Mutating a minibinder against an MPN domain-containing protein

The target is an MPN domain-containing protein from a Nitrososphaeria archaeon, or possibly one domain of it: MTILFSRVDLNKIIEHCWAEYPYEACGILAGLIRGEEKTVTRIYSTRNTLRSATRYQVDPEEQVRVFEEIEESRLDLIGFYHSHPSFTAQPSGIDEKHAYYPEQSYVIISLMGGEAEVRSYVWRDRFLEEAVQVVE

The starting design is a 68-residue minibinder: MESIKEQIKEQKKKLKMWFYFLVEVRQMLKKNSSDDEKDKLKPIIEYIPKKLPKVSIELIILIIKFNN

Computed backbone of the complex, before any changes:
Amino acid sequence: MTILFSRVDLNKIIEHCWAEYPYEACGILAGLIRGEEKTVTRIYSTRNTLRSATRYQVDPEEQVRVFEEIEESRLDLIGFYHSHPSFTAQPSGIDEKHAYYPEQSYVIISLMGGEAEVRSYVWRDRFLEEAVQVVE
Amino acid sequence: MESIKEQIKEQKKKLKMWFYFLVEVRQMLKKNSSDDEKDKLKPIIEYIPKKLPKVSIELIILIIKFNN
Repeated sequence: MTILFSRVDLNKIIEHCWAEYPYEACGILAGLIRGEEKTVTRIYSTRNTLRSATRYQVDPEEQVRVFEEIEESRLDLIGFYHSHPSFTAQPSGIDEKHAYYPEQSYVIISLMGGEAEVRSYVWRDRFLEEAVQVVE
Repeated sequence: MESIKEQIKEQKKKLKMWFYFLVEVRQMLKKNSSDDEKDKLKPIIEYIPKKLPKVSIELIILIIKFNN
């Protein structure tokens, strides 16, 4: 299980996460799924309706528009991202309650310690980590 | 032209995406006590089923049965 980002796209995600600090940022990832490899080709920065440093909820009105665009573009829904402004890149119990999408990636960006750390997970009765690769 | 197999795969992933989103929004409605949040969610809960056509679901089920 591997998720691939371009350097440019990953930098855009990290910039969004810093721009929302100290609140959790969130967004949607689209691209192509080929076997066990997920390639992110589109990033949708979305509003977190909770304005919280420890919880997120993608704005459901934005999510409708993003899902319509993914469908029209014939892309795959890769998954979601959110930030942990003050915690490690490990999923919390709250993140477990948010894991409605089997097969999709949950990418967590930790800003703890001043440098972004990126990890990715898939929910299968527990979060299983998947490899994150960056294409320069 | 895409093959029938590819068209079914594309339809299945669209249905899954919208179905799980409906599950998510229904959970949001259950958990929220705010009238403001409920009012924002109701139009979305009414919209998402329009993306779930009955014919497409039946076709996907049939093909799964015969390809297993």

Two binder helices lie against a target helix that presents nonpolar P60, V64 and F67 beside acidic E61, E68 and E71. Target loops flank this patch, with R74 to D76 on one side and Y100 to E103 on the other. All structures and binding effects here are computed predictions, not measurements. Each candidate mutates the working design, the best binder so far, and is compared with it.

We begin with E2R/E10Q/E24N/Y47H. Binder E2 and E10 contact target R74, E24 hydrogen-bonds to target Q57, Q63 and Y101, and Y47 rests on target V64 and E68. The mutations render the binder less potent in the prediction. N24 keeps only packing on target Y100, H47 bonds to target E68 but leaves V64, and R2 forms no salt bridge. These losses probably add up.

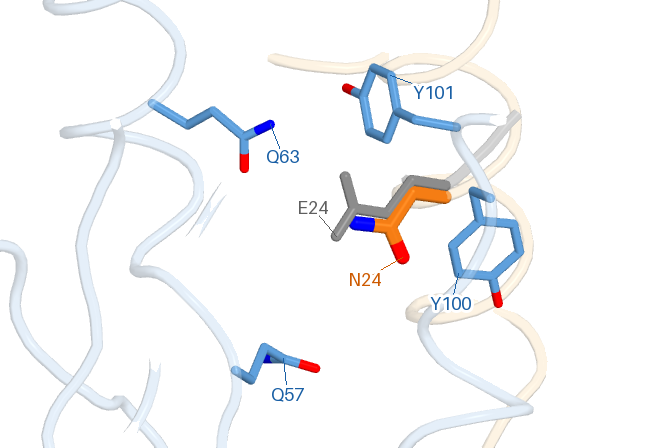
E24N near target Q57, Q63, Y100 and Y101, with the old side chain gray, the new one orange and target residues blue. In every panel, a dashed line is a polar contact in that particular model; the text goes by what most predictions agree on, which may be fewer bonds.

In K13N/K14A/Y20A/F21I, the original lysines touch target D76 and E71, Y20 lies against target Y101 and P102, and F21 covers target P60, Q63, V64 and F67. The model says this set greatly weakens the interface. It cannot place the binder reliably, so new contacts are unknown. Removing two aromatic rings together may leave too little surface to bury.

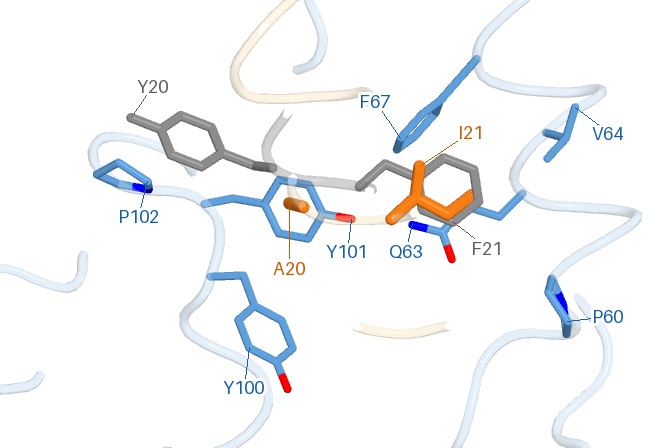
F21I and Y20A near target V64, F67, Y101 and P102.

Next is E24A/Q27R/K31Q/Y47N. Binder E24, Q27 and K31 all contact target Y100, while Y47 hydrogen-bonds to target E68. With these mutations, binding is expected to decrease. A24 and R27 still meet target Y100, but alanine has no side-chain hydrogen bonds, Q31 only grazes target H98, and N47 has no steady partner. The shorter side chains probably lack the reach.

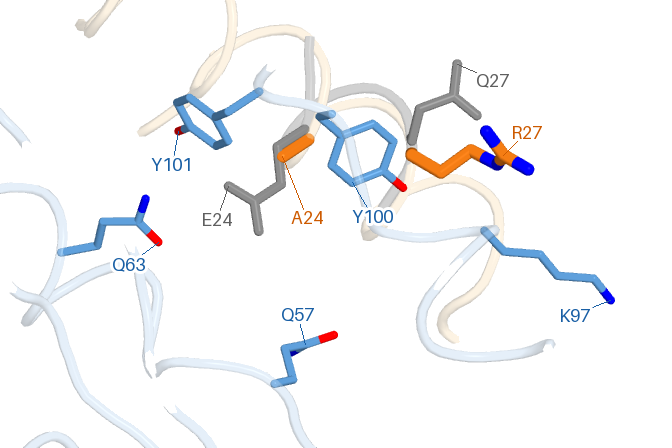
E24A and Q27R near target Q63, K97, Y100 and Y101.

In E10H/K14T/F19E/Y20N, binder E10 starts against target R74, K14 against target E71, and Y20 against target Y101 and P102. Binder F19 has no steady target contact. This candidate is predicted to show stronger binding and becomes the working design. H10 lies on target R74 and L75 and hydrogen-bonds to D76, whose charge would repel a glutamate. T14 and N20 keep target E71 and Y101, and E19 stays off the interface. Binder K13, V23 and K40 gain contacts, while K16 loses its salt bridge to target E103. A better grip on the loop may explain the gain, though no mutation is tested alone.

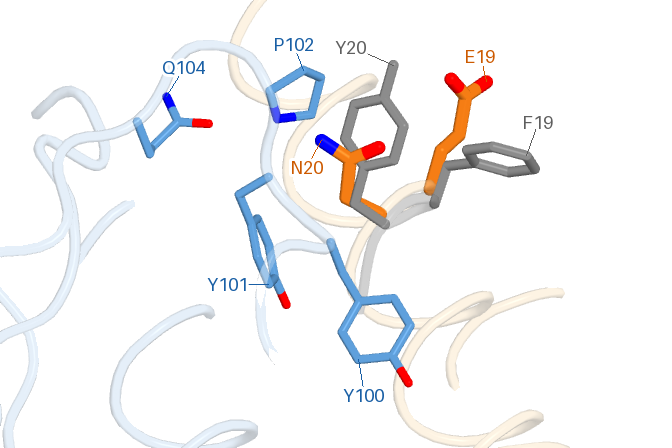
Y20N and F19E near target Y100, Y101 and P102.

Now take M17Q/F21R/E24Q/I44V. Binder M17 and F21 share target F67, E24 bonds to target Q63 and Y101, and I44 covers target P60, E61 and V64. Computationally, this binder compares very unfavorably with the working design. No dependable pose emerges. A plausible cost is burying arginine's charge against a nonpolar patch.

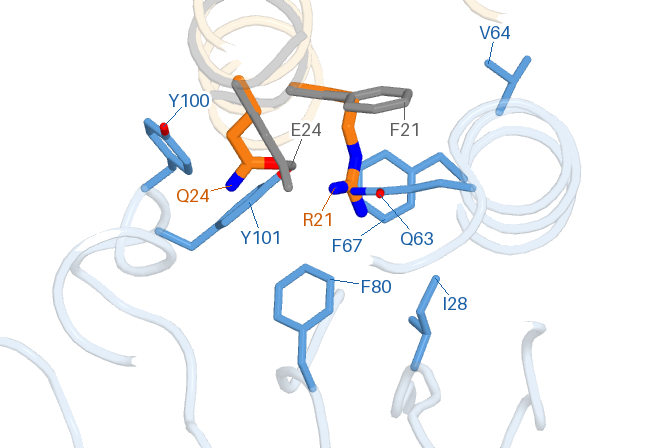
F21R and E24Q laid onto the earlier pose, near target Q63, F67 and Y101.

H10Y/M28F/L41Y/V55S replaces the histidine bonded to target D76, two residues on target P60, and a valine that grazes target E71. The predicted effect is much weaker binding. The binder's placement is uncertain, but two new rings around target P60 may crowd it.

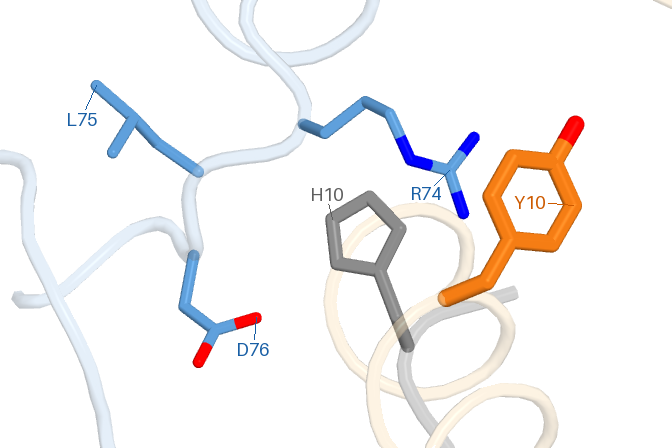
H10Y laid onto the earlier pose, near target R74, L75 and D76.

In Q7M/N20Y/F21Y/Y47L, the original Q7 brushes target R74, N20 meets target Y101, and F21 and Y47 share target V64. The mutations are predicted to render the binder far less potent. There is no trustworthy pose to inspect. Tyrosine at 21 may bury an unpaired hydroxyl, and leucine at 47 cannot hydrogen-bond to target E68.

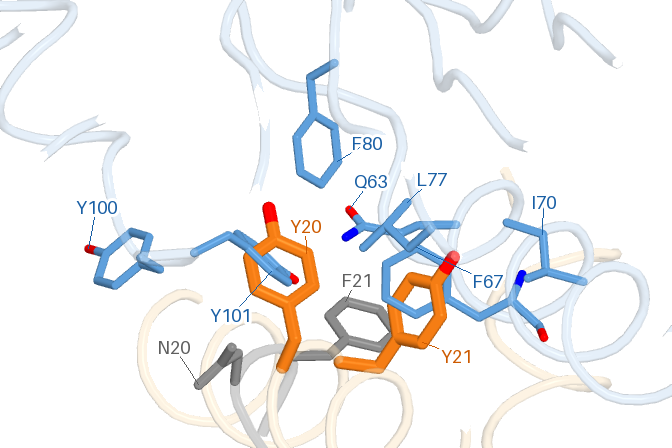
F21Y and N20Y laid onto the earlier pose, near target Q63, F67 and Y101.

Consider Q7E/M17W/E24M/Y47R. Binder Q7 lies near target R74, M17 on target F67 and L77, E24 against target Q63, Y100 and Y101, and Y47 on target V64 and E68. The model says the interface weakens sharply. Yet W17 spreads onto target I70, E71 and D76, and E7 and R47 form salt bridges with target R74 and E68. The lost hydrogen bonds of position 24, and that of H10 to target D76, may matter, but the contacts do not explain so large a drop.

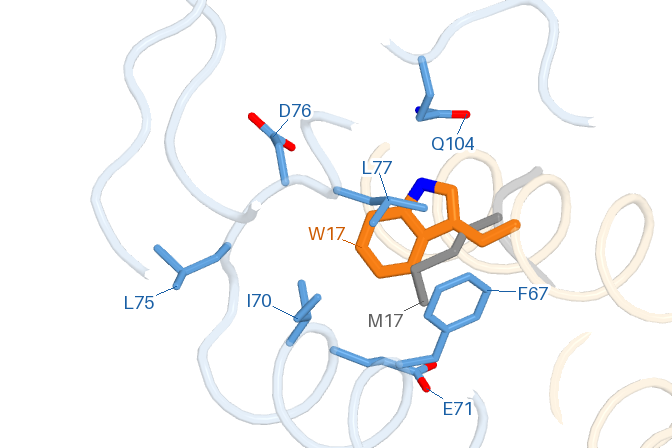
M17W near target F67, I70, E71, D76 and L77.

W18L/N20K/F21M/Y47K changes the asparagine on target Y101 and three aromatics covering target V64, F67 and E68. Binder W18 also hydrogen-bonds to target E71. Once these changes are made, binding is expected to fall steeply. The model settles on no clear pose, perhaps because the replacements cannot supply the rings' broad, rigid surface.

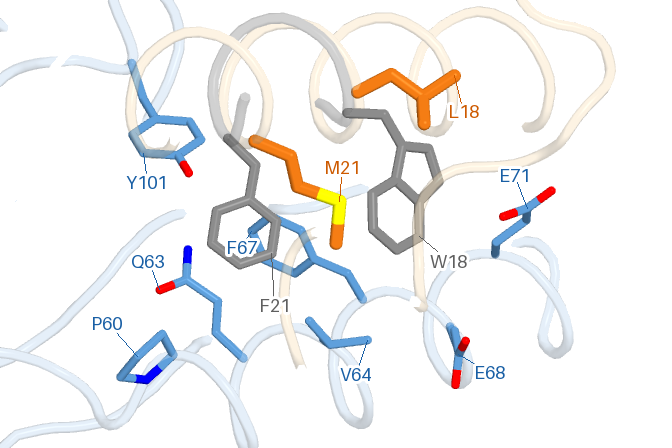
F21M and W18L laid onto the earlier pose, near target V64, F67, E68 and E71.

In Q7K/H10F/K13A/I44P, the first three positions face the target's R74 to D76 loop, where K13 pairs with D76, and I44 sits on target P60, E61 and V64. This candidate is predicted to show far weaker binding. Its contacts cannot be read with confidence. Proline may distort the binder's second helix, and neither F10 nor A13 offers a polar partner to target D76.

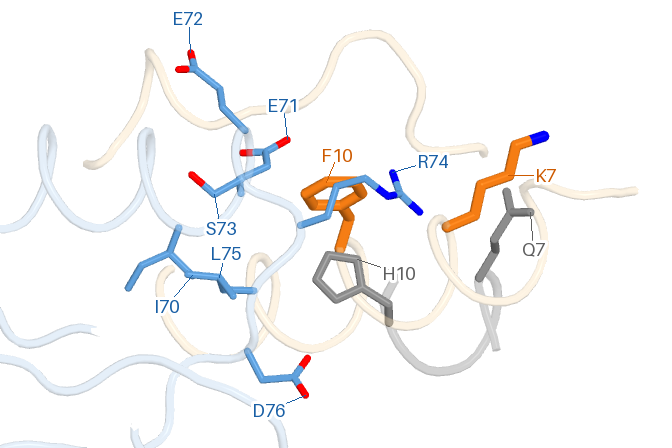
H10F and Q7K laid onto the earlier pose, near target R74, L75 and D76.

Next comes F21Q/K40H/L41Y/K51H. Binder F21 covers target Q63, V64 and F67, K40 touches target E61 near the like-charged R47, L41 meets target P60, and K51 pairs with target E71. Computationally, this binder binds comparably to the working design, which is retained. Q21 still lies on target Q63 and F67, with a backbone hydrogen bond to Y101. Y41 keeps target P60, and H51 hydrogen-bonds to target E71. Position 21 apparently can do without a ring in this combination.

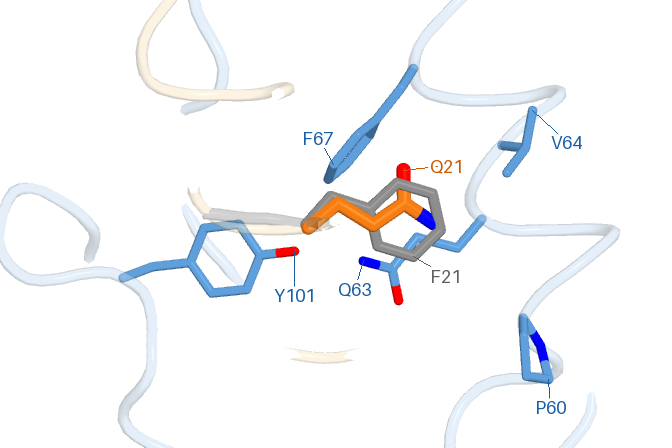
F21Q near target Q63, V64, F67 and Y101.

In F21W/Q27N/K51E/V55T, binder F21 starts on the target's central patch, Q27 on target Y100, and K51 and V55 beside target E71. The computed effect is a large loss of binding. No reliable pose is found. Tryptophan may be too bulky here, and E51 would put a negative charge beside target E71.

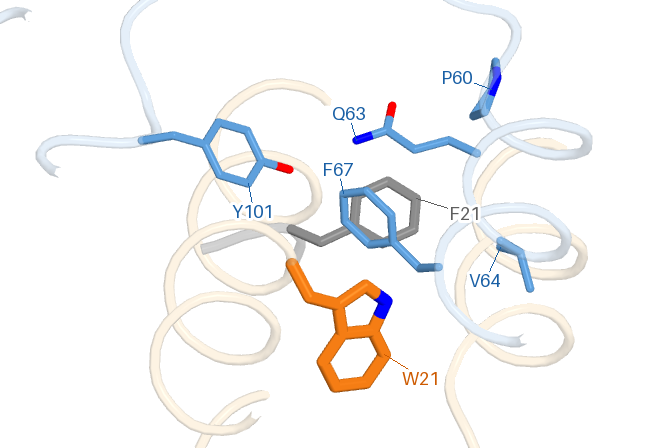
F21W laid onto the earlier pose, near target P60, Q63, V64 and F67.

E24R/M28F/Y47F/K51R alters hydrogen bonds from E24 to target Q63 and Y101 and from Y47 to target E68, the packing of M28 on target Q57 and P60, and the salt bridge from K51 to target E71. The mutations render the modeled binder far less potent. With its placement unresolved, we can only suspect crowding by R24 and F28, or the missing hydroxyl at 47.

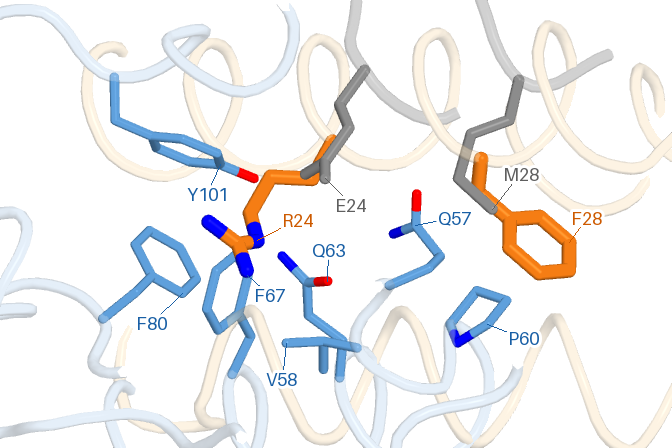
E24R and M28F laid onto the earlier pose, near target Q57, P60, Q63 and Y101.

In H10K/E24Y/K51H/V55N, the original H10 bonds to target D76, E24 bonds to target Q63 and Y101, and K51 and V55 face target E71. The model says this set weakens the interface. K10 forms a salt bridge with target D76, and H51 and N55 bond to target E71. However, Y24 lies on target H98 and Y100 without the old hydrogen bonds, and binder K13 loses contacts with target I33 and D76. The losses presumably outweigh the gains.

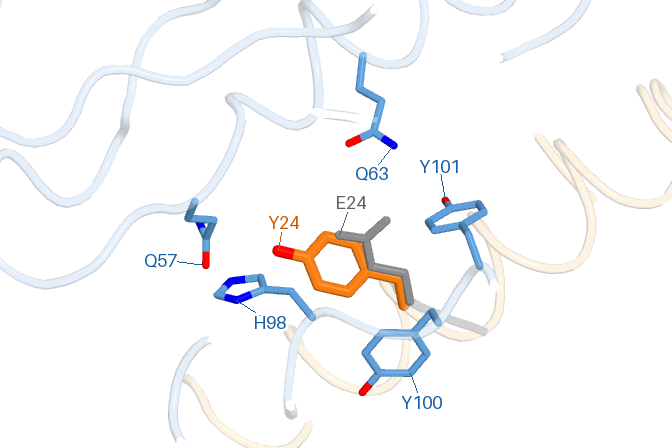
E24Y near target Q63, H98, Y100 and Y101.

Now take E2Y/W18Y/E24H/K40W. Binder E2 pairs with target R74, W18 contacts target F67, E68 and E71, E24 bonds to target Q63 and Y101, and K40 touches target E61. With this variant, binding is expected to decrease. Y2 has no steady partner, Y18 gives up target E68, H24 gives up target Q63, and W40 moves to target P60. Binder H10 also loses its bond to target D76, so the cost is probably shared.

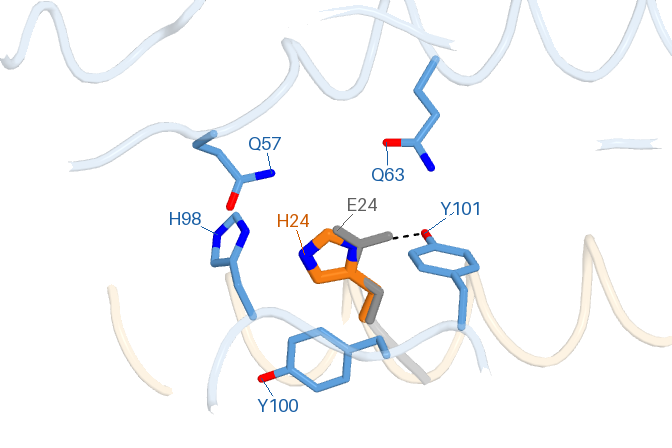
E24H near target Q63, Y100 and Y101.

In E2P/T14S/I44V/Y47F, binder E2 starts on target R74, T14 on target E71, and I44 and Y47 along the target helix from P60 to E68. The candidate is predicted to show much weaker binding. The binder shifts, bringing P2 against target Y101 and leaving S14, V44 and F47 without steady contacts. Even conservative changes, including loss of the hydroxyl that bonds to target E68, may together unseat it.

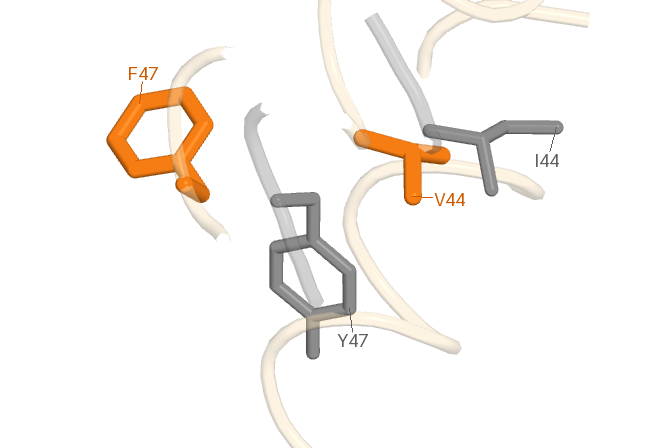
I44V and Y47F, with the old binder laid onto the new pose.

H10N/E24Q/K40I/I44V changes the histidine on the target's R74 to D76 loop, the glutamate bonded to target Q63 and Y101, and two residues touching target E61. Computationally, binding is on par with the working design, which stays. Q24 keeps both hydrogen bonds, V44 keeps its predecessor's contacts, I40 meets target P60, and N10 only brushes target D76. This suggests that position 24 needs no negative charge.

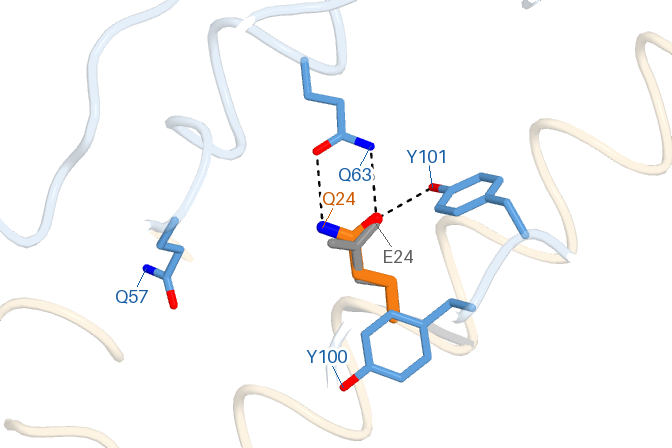
E24Q near target Q57, Q63, Y100 and Y101.

In H10R/K13Y/E24I/Q27M, binder H10 and K13 initially hold target D76, while E24 and Q27 lie on target Y100. The predicted effect is to leave binding about as it is, and the set is not kept. R10 bonds to the backbone of target R74, Y13 rests on target I33, I24 on target Y100 and Y101, and M27 on target Y100. Binder K16 regains its salt bridge to target E103. These contacts may offset the lost polar bonds.

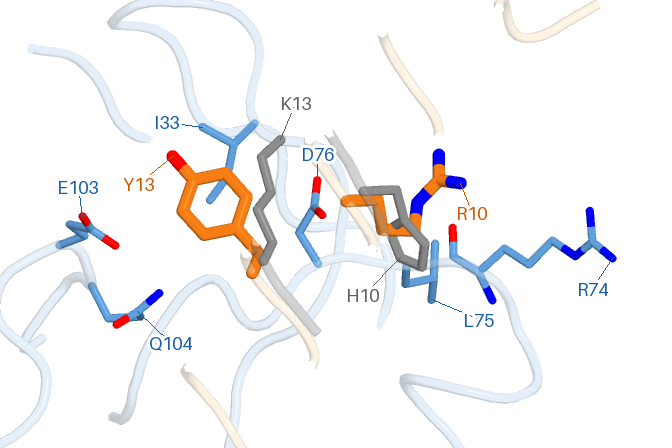
H10R and K13Y near target I33, R74, L75 and D76.

In K13R/K16R/E24Q/E58K, binder K13 starts on target I33 and D76 and E24 bonds to target Q63 and Y101, while K16 and E58 lack steady target contacts. The mutations are predicted to render the binder more potent, and they are kept. R13 lies against target I33 and pairs with D76, R16 adds packing and a salt bridge with target E103, and Q24 preserves both hydrogen bonds. K58 grazes target E71, and binder E2 loses its salt bridge. Arginine's reach and a more positive binder plausibly suit this acidic site, though the contributions cannot be separated.

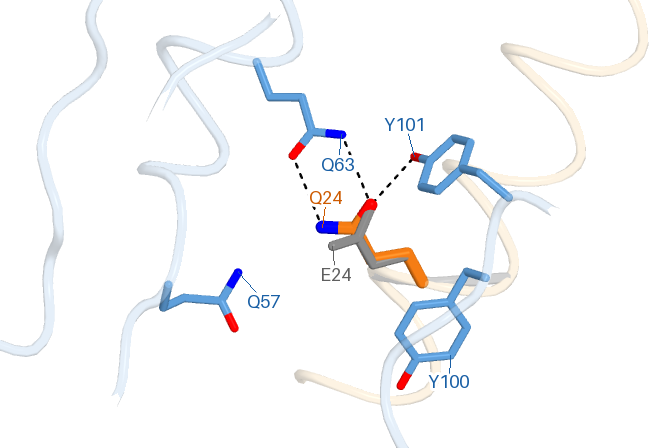
E24Q beside target Q57, Q63, Y100 and Y101.

The best design overall combines E10H/K14T/F19E/Y20N with K13R/K16R/E24Q/E58K. Its interface is modeled with confidence, and it is predicted to bind far better than the start: MESIKEQIKHQKRTLRMWENFLVQVRQMLKKNSSDDEKDKLKPIIEYIPKKLPKVSIKLIILIIKFNN

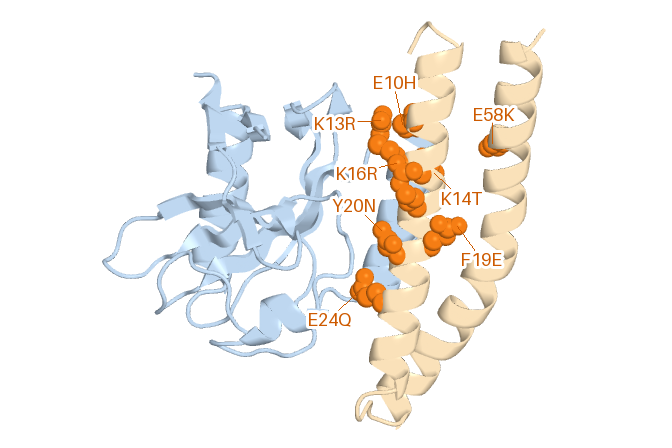
The final complex, with the target pale blue, the binder pale orange and side chains that differ from the start as orange spheres.

What does this target want? Because the mutations come in groups, advice on any one position is an inference. The predictions favor a nonpolar center, with binder M17, W18 and F21 around target F67, and moderately sized M28, L41 and I44 around target P60. They also favor tyrosine at 47, which both covers target V64 and bonds to E68. Every candidate replacing binder M17, W18 or Y47 fares worse, and among replacements at 21 only glutamine appears in a candidate that holds level.

Around that center, the predictions favor partners for the target's acids: H10 and R13 for target D76, R16 for target E103, and K51 for target E71. Compact T14 and N20 suffice. Position 24 suits glutamine or glutamate bonded to target Q63 and Y101, although isoleucine is tolerated in one combination. The predictions argue against charge or extra bulk at 21, phenylalanine at 28, an acid facing target E71, proline within a helix, and stripping several aromatic rings from the interface at once.